The target is an AsnC family transcriptional regulator, and the sequence used here may cover only one domain of it. Its binding site consists of an exposed strand, the helix beside it and the loop joining the two.

Target sequence: MSNQALAERVHTSPPTCLRRVKRLHDAGLIERQVAILNPQRMAEVIGHGLTAIVEITLDRQDTGALEMFEARVADDFSVQQCYRVSPGPDFCLVVHAKDMPDYQAITQRLFTSDANVRNVKAFFSVKRSKFGAELPLR

The starting design was a 79-residue minibinder: MIIFIFLFNGNRVVAIVRDEDGDERYYPVPDPDDDGYVRFPFSYKLANGDTIYARFYFRLEDDRLYPLSMEWYRDRRRR

Structure prediction before any mutation:
């Protein structure tokens, strides 16, 4: 299934695509393999949901505190991306929620429950004008 | 904690904010501006005594709520 979806993106047959992926993997060029799903088709099945870009500010910002926060969010499937940033907030996250009640549950279990989290600011995506994970190879 | 936003008949929107102790408070939600935007401040207490102060910014259109941003701060001033 994932190899079929990848083959469709690179416009090649499934057996040929599998051999190319294996060569890249063996050369250490692939960090991990993911499927990029068709968002139009997924919306027809599970709805559109909410994507939030979330800025997190901690009270304590030592290396241990930063690593503890990262570990906390790493296991939560609602957190799609986590970037340690500076200056300003300490982290920038991409979070996916089904709706606003789900977003509130996420913020409760990940952020308000963590006494070191002082400030959370979320911007809800109105339109995803561009989305990609490809490296710019020129 | 748990936040419910619902529409009354007429021009008023009322939100229910439920603290971690299960206490519910009713907040009048400000009327939308000419373009349908609402800035809704609210607060609630956590079980550990901290207070969350929040501001929810959203747009109302065709009886639907479109979230734009949410910001909250933790206040630990219990000394």
């Amino acid at each position: 299934m994932s190899n079929q979806a990848l083959a469709e993106r690179v416009h090649t047959s499934p057996p040929t695509c599998l051999r190319r992926v294996k060569r890249l993997h063996d050369a250490g060029l692939i960090e991990r393999q993911v499927a990029i799903l068709n968002p139009q088709r997924m919306a027809e099945v599970i709805g559109h949901g909410l994507t939030a870009i979330v800025e997190i500010t901690l009270d304590r910002q030592d290396t241990g505190a930063l690593e503890m926060f990262e570990a906390r969010v790493a296991d939560d499937f609602s957190v799609q991306q986590c970037y340690r940033v500076s200056p300003g907030p300490d982290f920038c996250l991409v979070v996916h929620a089904k709706d606003m009640p789900d977003y509130q549950a996420i913020t409760q279990r990940l952020f308000t429950s963590d006494a070191n989290v002082r400030n959370v600011k979320a911007f809800f995506s109105v339109k995803r004008s561009k989305f990609g994970a490809e490296l710019p190879l020129r | 904690m748990i936040i419910f936003i619902f529409l009354f008949n007429g021009n008023r929107v009322v939100a229910i904010v439920r603290d971690e102790d299960g206490d519910e408070r009713y907040y009048p939600v400000p009327d939308p501006d000419d373009d349908g935007y609402v800035r809704f401040p609210f607060s609630y207490k956590l079980a550990n005594g901290d207070t969350i102060y929040a501001r929810f910014y959203f747009r109302l259109e065709d009886d639907r709520l479109y979230p734009l941003s949410m910001e909250w701060y933790r206040d630990r001033r219990r000394r």

All structures and effects described here came from computation, and none from experiment.

In the starting model, the binder's sixth strand paired with the target's strand, with backbone hydrogen bonds from binder L68, M70, W72 and R74 to target F124, A122, V120 and R118, respectively. Binder side chains also reached the target helix around M100, Q104 and T112. Each step applied a set of replacements to the best design so far, which I'll call the reference.

The first step, S69N/R74N, was predicted to compromise binding severely. Binder S69 had rested against target F123, while R74 had hydrogen-bonded to the backbone of target F111, T112, D114 and V117, where the helix runs into the loop. The variant could not be placed reliably, so its contacts are unknown. Asparagine is probably too short to reach those backbone groups, though S69N may have contributed too.

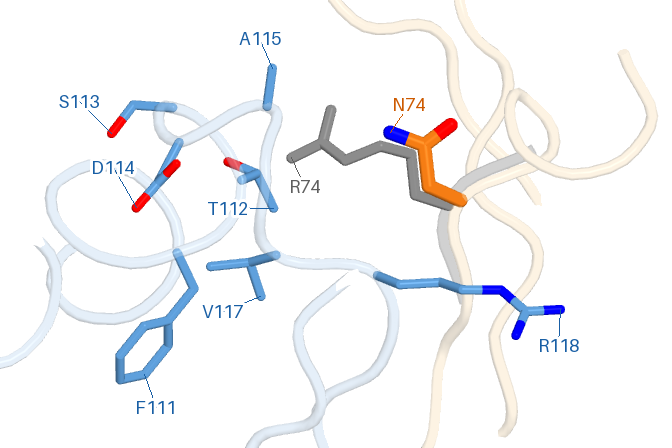
R74N, laid onto the earlier pose, near target F111 to A115, V117 and R118, with the old side chain gray, the new one orange and target residues blue. Throughout, dashed lines are the polar contacts of just the one model drawn; the text follows the consensus of the predictions, so the two can differ.

I3V/Y44F/R74Q came out as highly unfavorable in the calculation, again with no dependable binding mode. Binder I3 and Y44 had only grazed target Q104 and T112, respectively, which makes R74Q the main suspect. Glutamine can donate hydrogen bonds, but it lacks arginine's reach and the broad, charged tip that suits a cluster of backbone carbonyls.

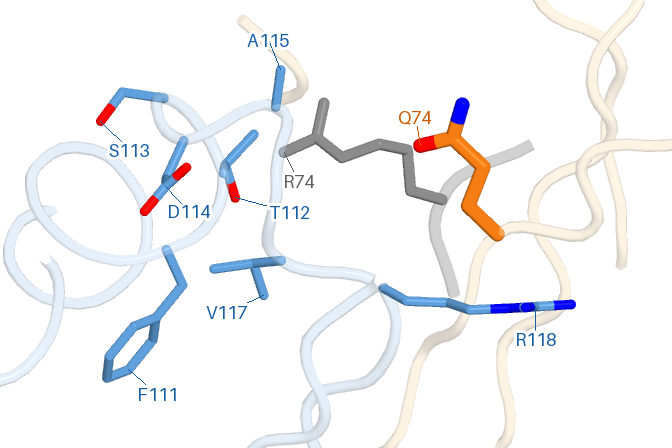
R74Q beside target F111 to A115, V117 and R118.

With R74Q/R76Q, predicted affinity sank far below the reference, and the position of the binder was uncertain. Binder R76 had formed a salt bridge with target D59 and a hydrogen bond to the backbone of target A115. The variant thus lacked both positive side chains that had held the target's loop.

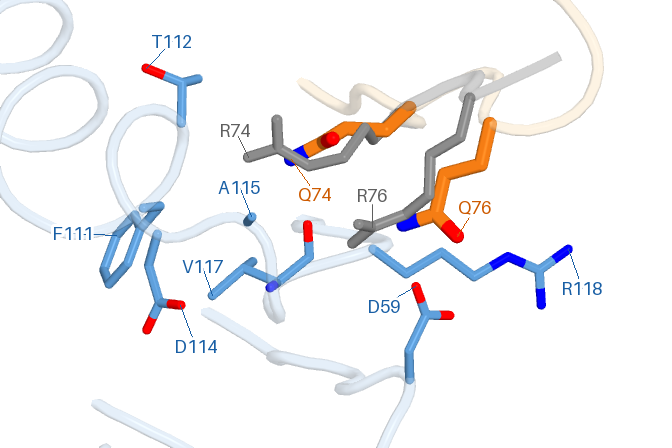
R74Q/R76Q overlaid on the earlier pose, with target D59, T112, D114, A115 and V117.

The D35Q/L46E/Y73W variant was expected to associate less readily than the reference. Binder position 35 had no lasting target contact with either residue, and W73 lay against target N119 as the tyrosine had. E46 kept the leucine's contact with target T112 and added a hydrogen bond to it. Elsewhere, binder W72 gained contact with target V117, but I52 left target T112 and R74 lost its bond to target F111. The cost of partly burying a glutamate may have outweighed its new bond.

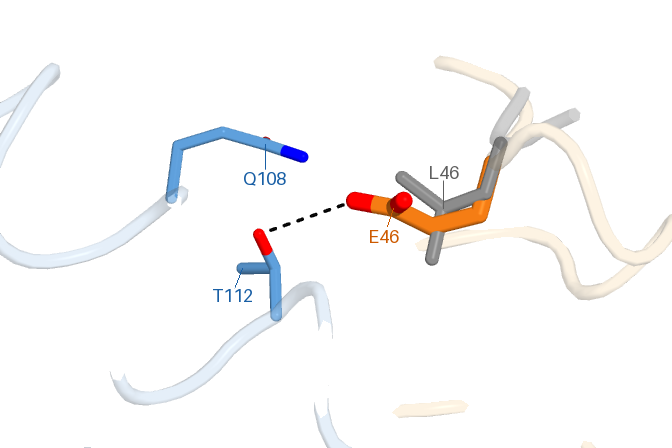
L46E next to target Q108 and T112.

M70L/W72H/R74L destabilized the modelled complex and shifted the pose. Binder L70 stayed against target F124 but traded target Q104 for Y103. W72 had covered target F111, T112 and V120 and hydrogen-bonded to T107, whereas the smaller H72 kept only its backbone pairing with V120. L74 touched target T112, V117 and R118, but a leucine side chain cannot hydrogen-bond. Binder R76 also lost its salt bridge to target D59. The strands still paired, so I would look to the lost side-chain contacts for the cause.

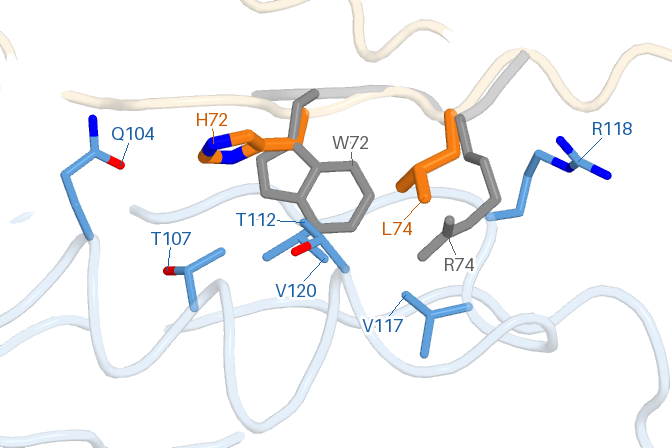
R74L/W72H with target T107, T112, V117, R118 and V120, the old binder laid onto the new pose.

For Y73W/R74I, the computed hold on the target was looser than the reference's. Binder W73 again sat against target N119, while I74 retained only the backbone pairing with target R118. Small rearrangements followed around the target helix, but the likeliest cause was the loss of arginine's bonds to the loop.

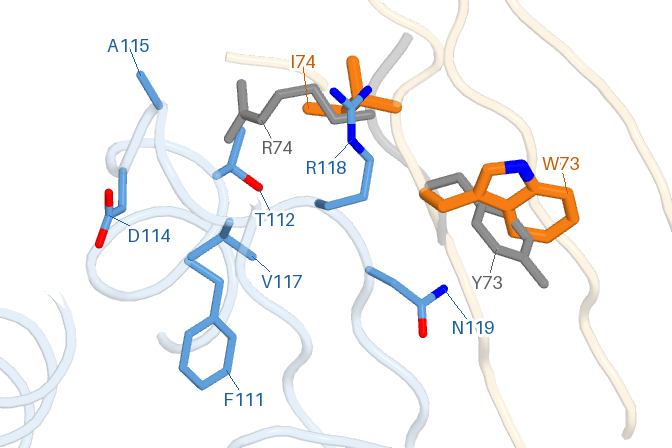
R74I/Y73W beside target T112, D114 and V117 to N119.

I2F/F8I/Y73R would probably have left binding about where it was. Binder F2, unlike the isoleucine, contacted target T112 and made a backbone hydrogen bond to it. Position 8 stayed clear of the target, and R73 took over the contact with target N119. Binder M1, I3 and M70 gained contacts on the helix, while E20 lost its bond to target Q108, and L46 and I52 left target T112. These peripheral contacts appeared to be exchangeable. The reference stayed as it was.

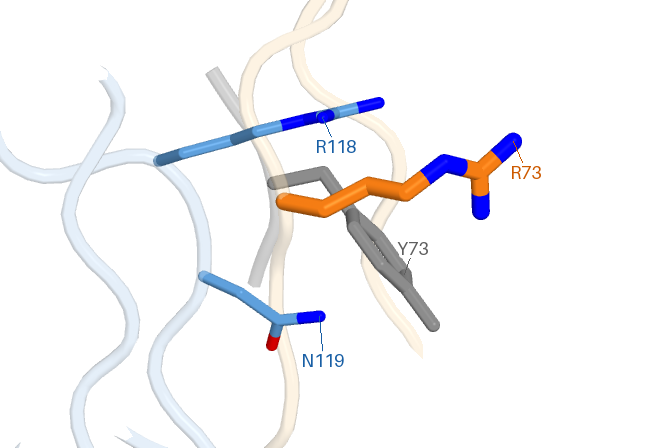
Y73R with target R118 and N119.

L46R/E71Y was strongly unfavorable in the prediction and moved the binder. Binder R46 only brushed target T112, where the leucine had been well seated. Y71 touched target N119 and K121 but lost the glutamate's hydrogen bond to N119, and neighboring binder W72 lost its own bond to that residue. An acidic group plausibly suits a spot between an amide and a lysine, although the two replacements cannot be separated here.

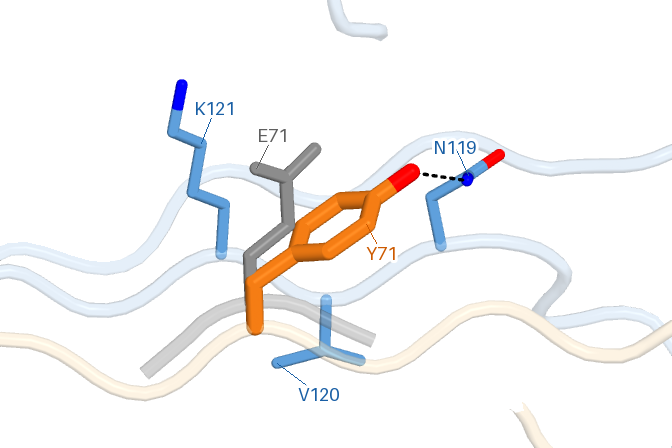
E71Y with target N119, V120 and K121, the old binder laid onto the new pose.

The computed affinity of L68K/S69I/R74P fell far beneath the reference, and no trustworthy complex emerged. All three positions lay in the binder's pairing strand, facing target F124, F123 and R118, respectively. Proline has no backbone NH and fits strands poorly, so it could have broken the pairing as well as removing arginine's side-chain bonds.

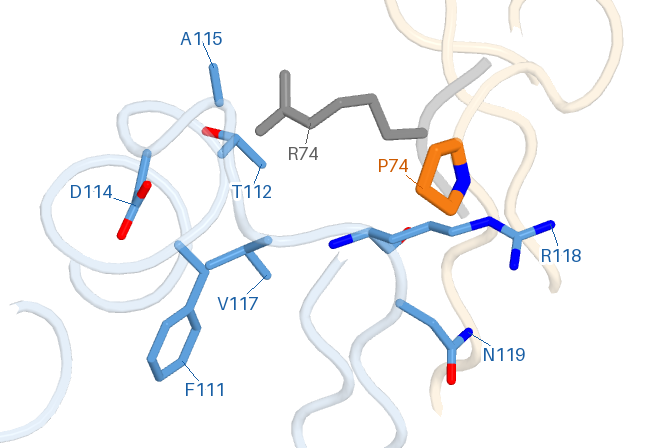
R74P overlaid on the earlier pose, with target T112, D114 and V117 to N119.

I5D/Y73W was predicted to bind less readily than the reference. Binder position 5 made no steady target contact before or after, and W73 kept the contact with target N119. Binder R55 came close to the like-charged target K121, and E20, L46 and I52 lost their contacts, as they had without penalty in I2F/F8I/Y73R. The contacts do not fully explain this result. An aspartate in a hydrophobic strand may have unsettled the binder itself.

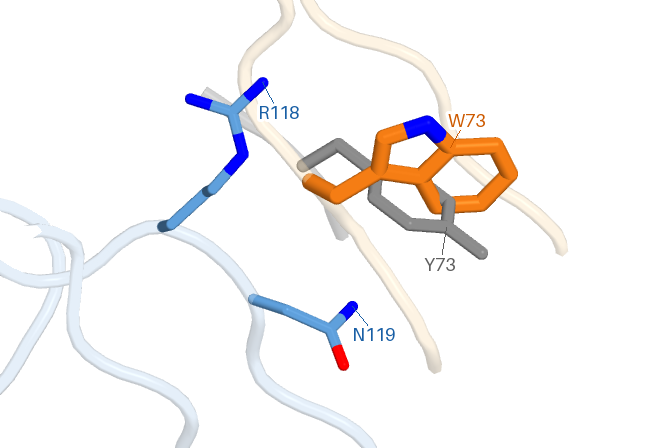
Y73W beside target R118 and N119.

E71W/R74D greatly destabilized the computed complex, leaving no credible arrangement to inspect. It removed the glutamate that had bonded to target N119, and it put a short, negative side chain where arginine had donated hydrogen bonds to the target's loop. Backbone carbonyls would be expected to disfavor such a neighbor.

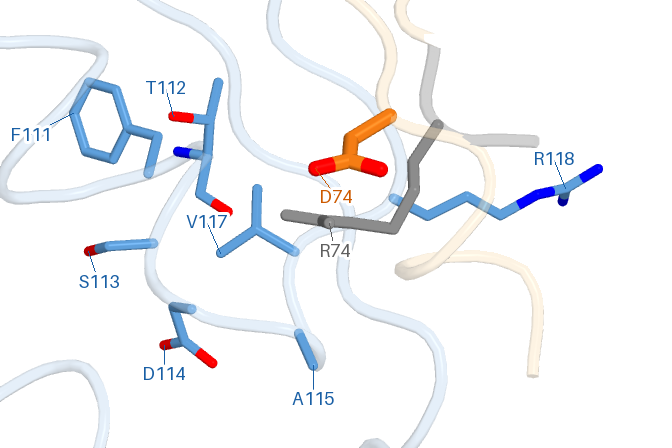
R74D overlaid on the earlier pose, near target F111 to A115, V117 and R118.

Against the reference, E71Q/R74Q/R76M had a much looser predicted grip, and its placement was unreliable. These side chains are not very different in size from the originals, but all are neutral. Losing the charges that had faced target K121, the loop backbone and D59 seems a reasonable explanation.

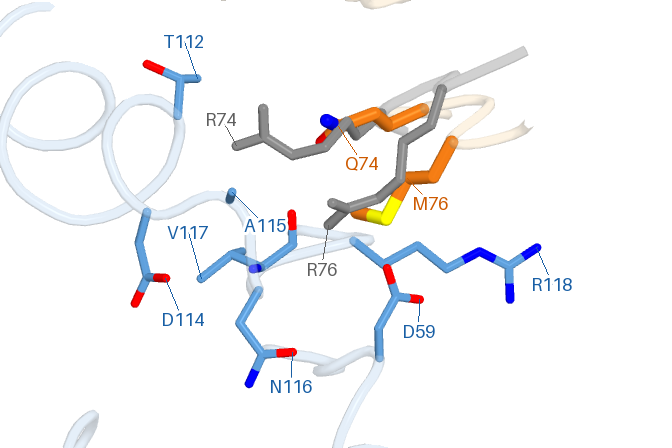
R74Q/R76M overlaid on the earlier pose, with target D59, T112 and D114 to R118.

I52S/M70E was expected to impair binding badly, and the model did not settle on a convincing complex. Binder I52 had leaned on target T112, and M70 had lain between target Q104 and F124. Glutamate probably fared poorly against the aromatic ring, while serine may have weakened the binder's own packing.

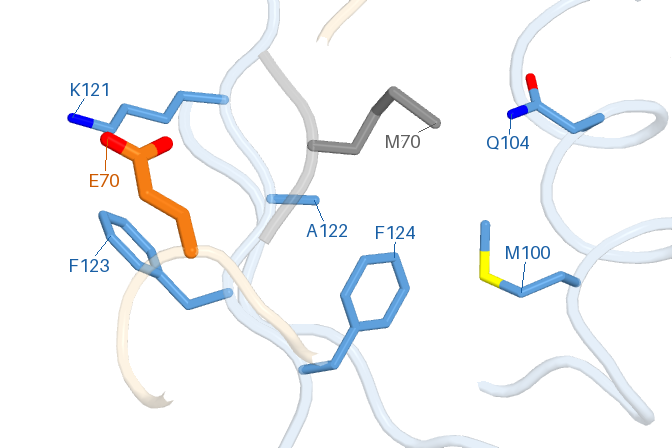
M70E overlaid on the earlier pose, with target M100, Q104 and K121 to F124.

L68W/S69E/E71R was also very unfavorable by calculation, with no well-defined pose. Binder L68 had contributed backbone pairing with target F124, so the effect of a larger side chain there is unclear. The other replacements would have put an acid beside target F123 and a positive charge beside target K121, and either could have been costly.

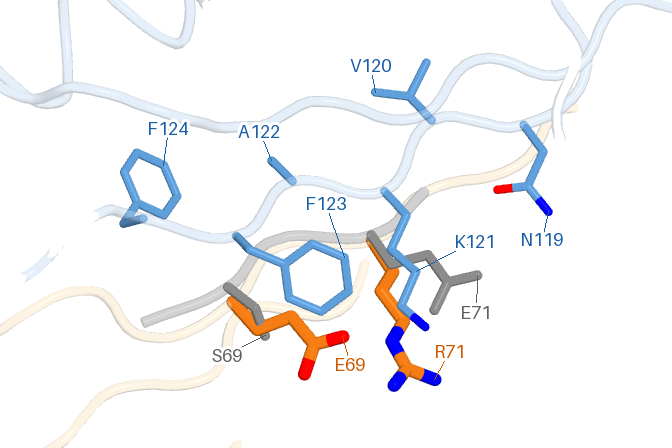
E71R/S69E along target N119 to F124.

With M1G/M70F, predicted affinity rose above the reference. Binder M1 had only skimmed target Q104 and Q108, whereas G1 made a backbone hydrogen bond to Q108, and binder E20 lost its bond to that residue. F70 kept methionine's contacts with target Q104 and F124 and its backbone pairing with A122. A rigid aromatic ring may fill that space better, but the gain belongs to the pair of replacements. Both were carried forward in the new reference.

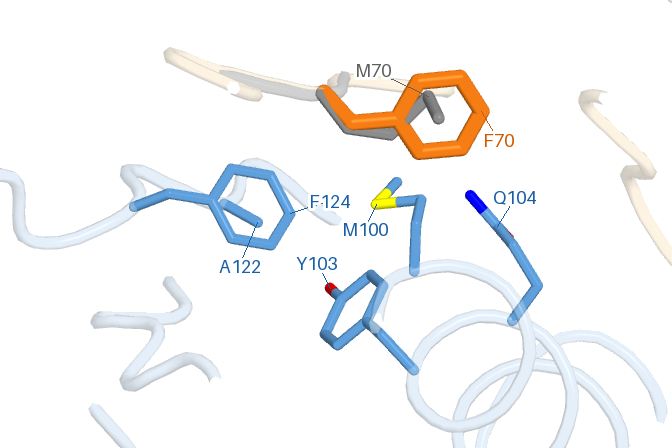
M70F among target M100, Y103, Q104, A122 and F124.

The P67I/F70M/E71R variant was computed to associate far less readily than this reference and could not be positioned with confidence. Binder P67 had nestled against target L50, M100 and F124. Methionine at 70 had supported a complex in the starting design, so the reversion alone probably does not explain so large a drop. Losing proline's shape or reversing the charge beside target K121 seems more likely.

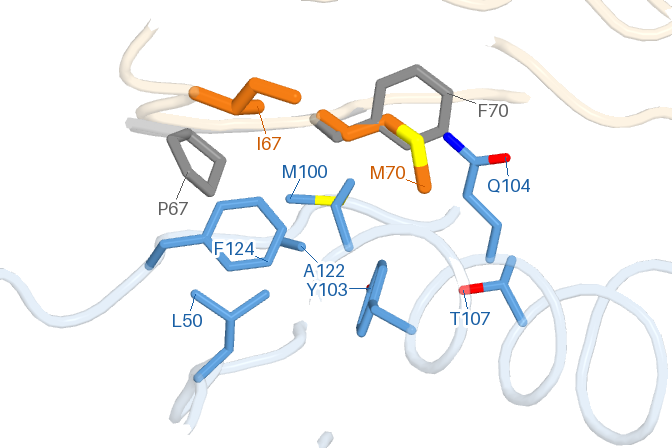
F70M/P67I with target L50, M100, Q104, A122 and F124.

F6M/F56G/S69Q made the modelled complex less stable. Binder position 6 lost a marginal contact with target Q104, and Q69 touched target F123 as serine had. G56 gave up the phenylalanine's contact with target M100, although binder F70 now reached that residue. Removing a whole ring probably cost both interface packing and support for the binder's strand.

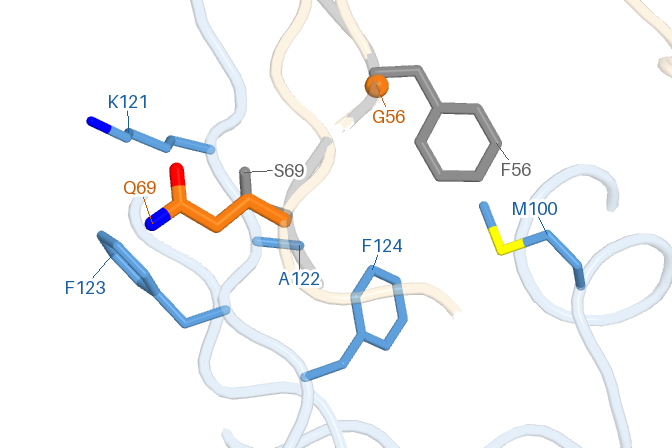
S69Q/F56G with target M100 and K121 to F124.

F4G/R74N/R76K gave a far weaker predicted hold than the reference, in a shifted pose. Binder G4 lost the contact that phenylalanine had made with target Q104. N74 kept the backbone pairing with target R118 but not arginine's bonds to target T112 and V117. K76 preserved the salt bridge to target D59 and bonded to the backbone of target A115 and V117, which points to the other two replacements as the likelier causes.

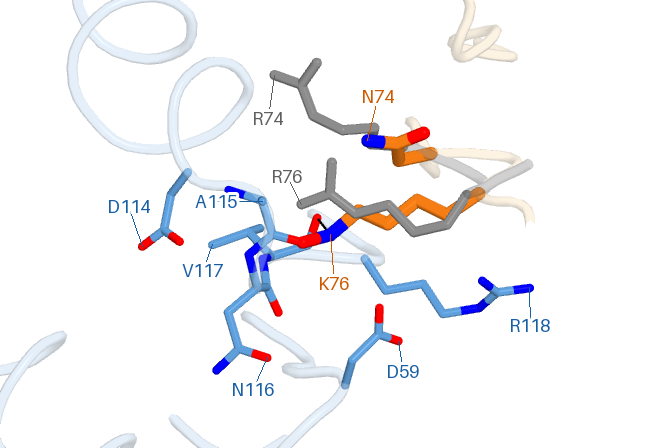
R76K/R74N with target D59 and D114 to R118, the old binder laid onto the new pose.

I3Y/S69T/Y73W was predicted to improve binding. Binder I3 had touched target Q104 and Q108, and Y3 now lay against Q108 and hydrogen-bonded to it. T69 kept the contact with target F123, and threonine's preference for strands may have helped. W73 stayed against target N119, as it had in variants that lost ground, so it cannot be credited alone. All three replacements were kept.

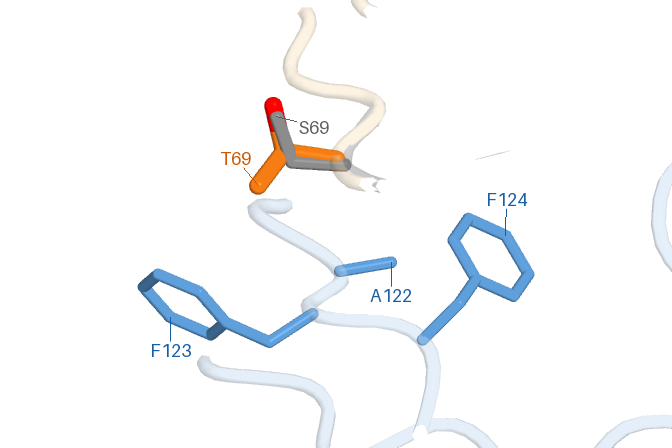
S69T beside target A122, F123 and F124.

That variant was the best design overall. It carried M1G/I3Y/S69T/M70F/Y73W, had a confidently modelled interface and was predicted to bind far better than the starting design.

Final sequence: GIYFIFLFNGNRVVAIVRDEDGDERYYPVPDPDDDGYVRFPFSYKLANGDTIYARFYFRLEDDRLYPLTFEWWRDRRRR

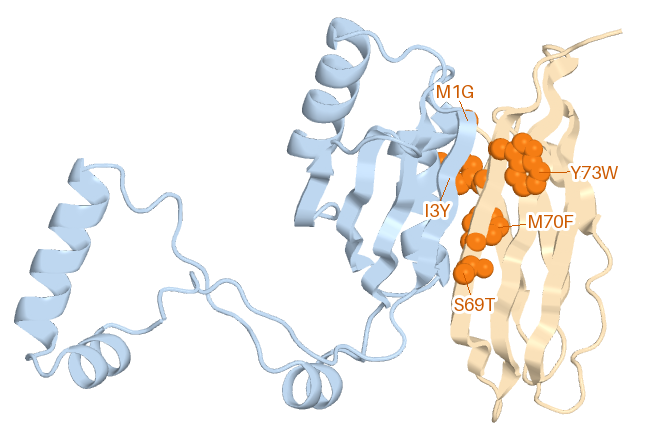
The whole final complex, with the target pale blue, the binder pale orange and the side chains that differ from the start as orange spheres.

For this target, the predictions favor a binder strand that pairs with target R118, V120, A122 and F124, with nonpolar bulk facing the helix. That means proline at binder 67 and phenylalanine at 56 near target M100, phenylalanine at 70 between target Q104 and F124, and tryptophan at 72 over target T107, F111, T112 and V120. Alongside these, they favor serine or threonine at binder 69 by target F123, glutamate at 71 by target N119 and K121, and a positive residue at 76 for target D59. Binder 73 appears more tolerant, and tyrosine at 3 offers a hydrogen bond to target Q108.

The most consistent preference is for arginine at binder 74, reaching the backbone where the target's helix ends. Every variant that replaced it or E71 was predicted to bind worse, although none changed either residue alone. The predictions also argue against proline at 74, an acid at 70, and glycine in place of the supporting phenylalanines at 4 and 56.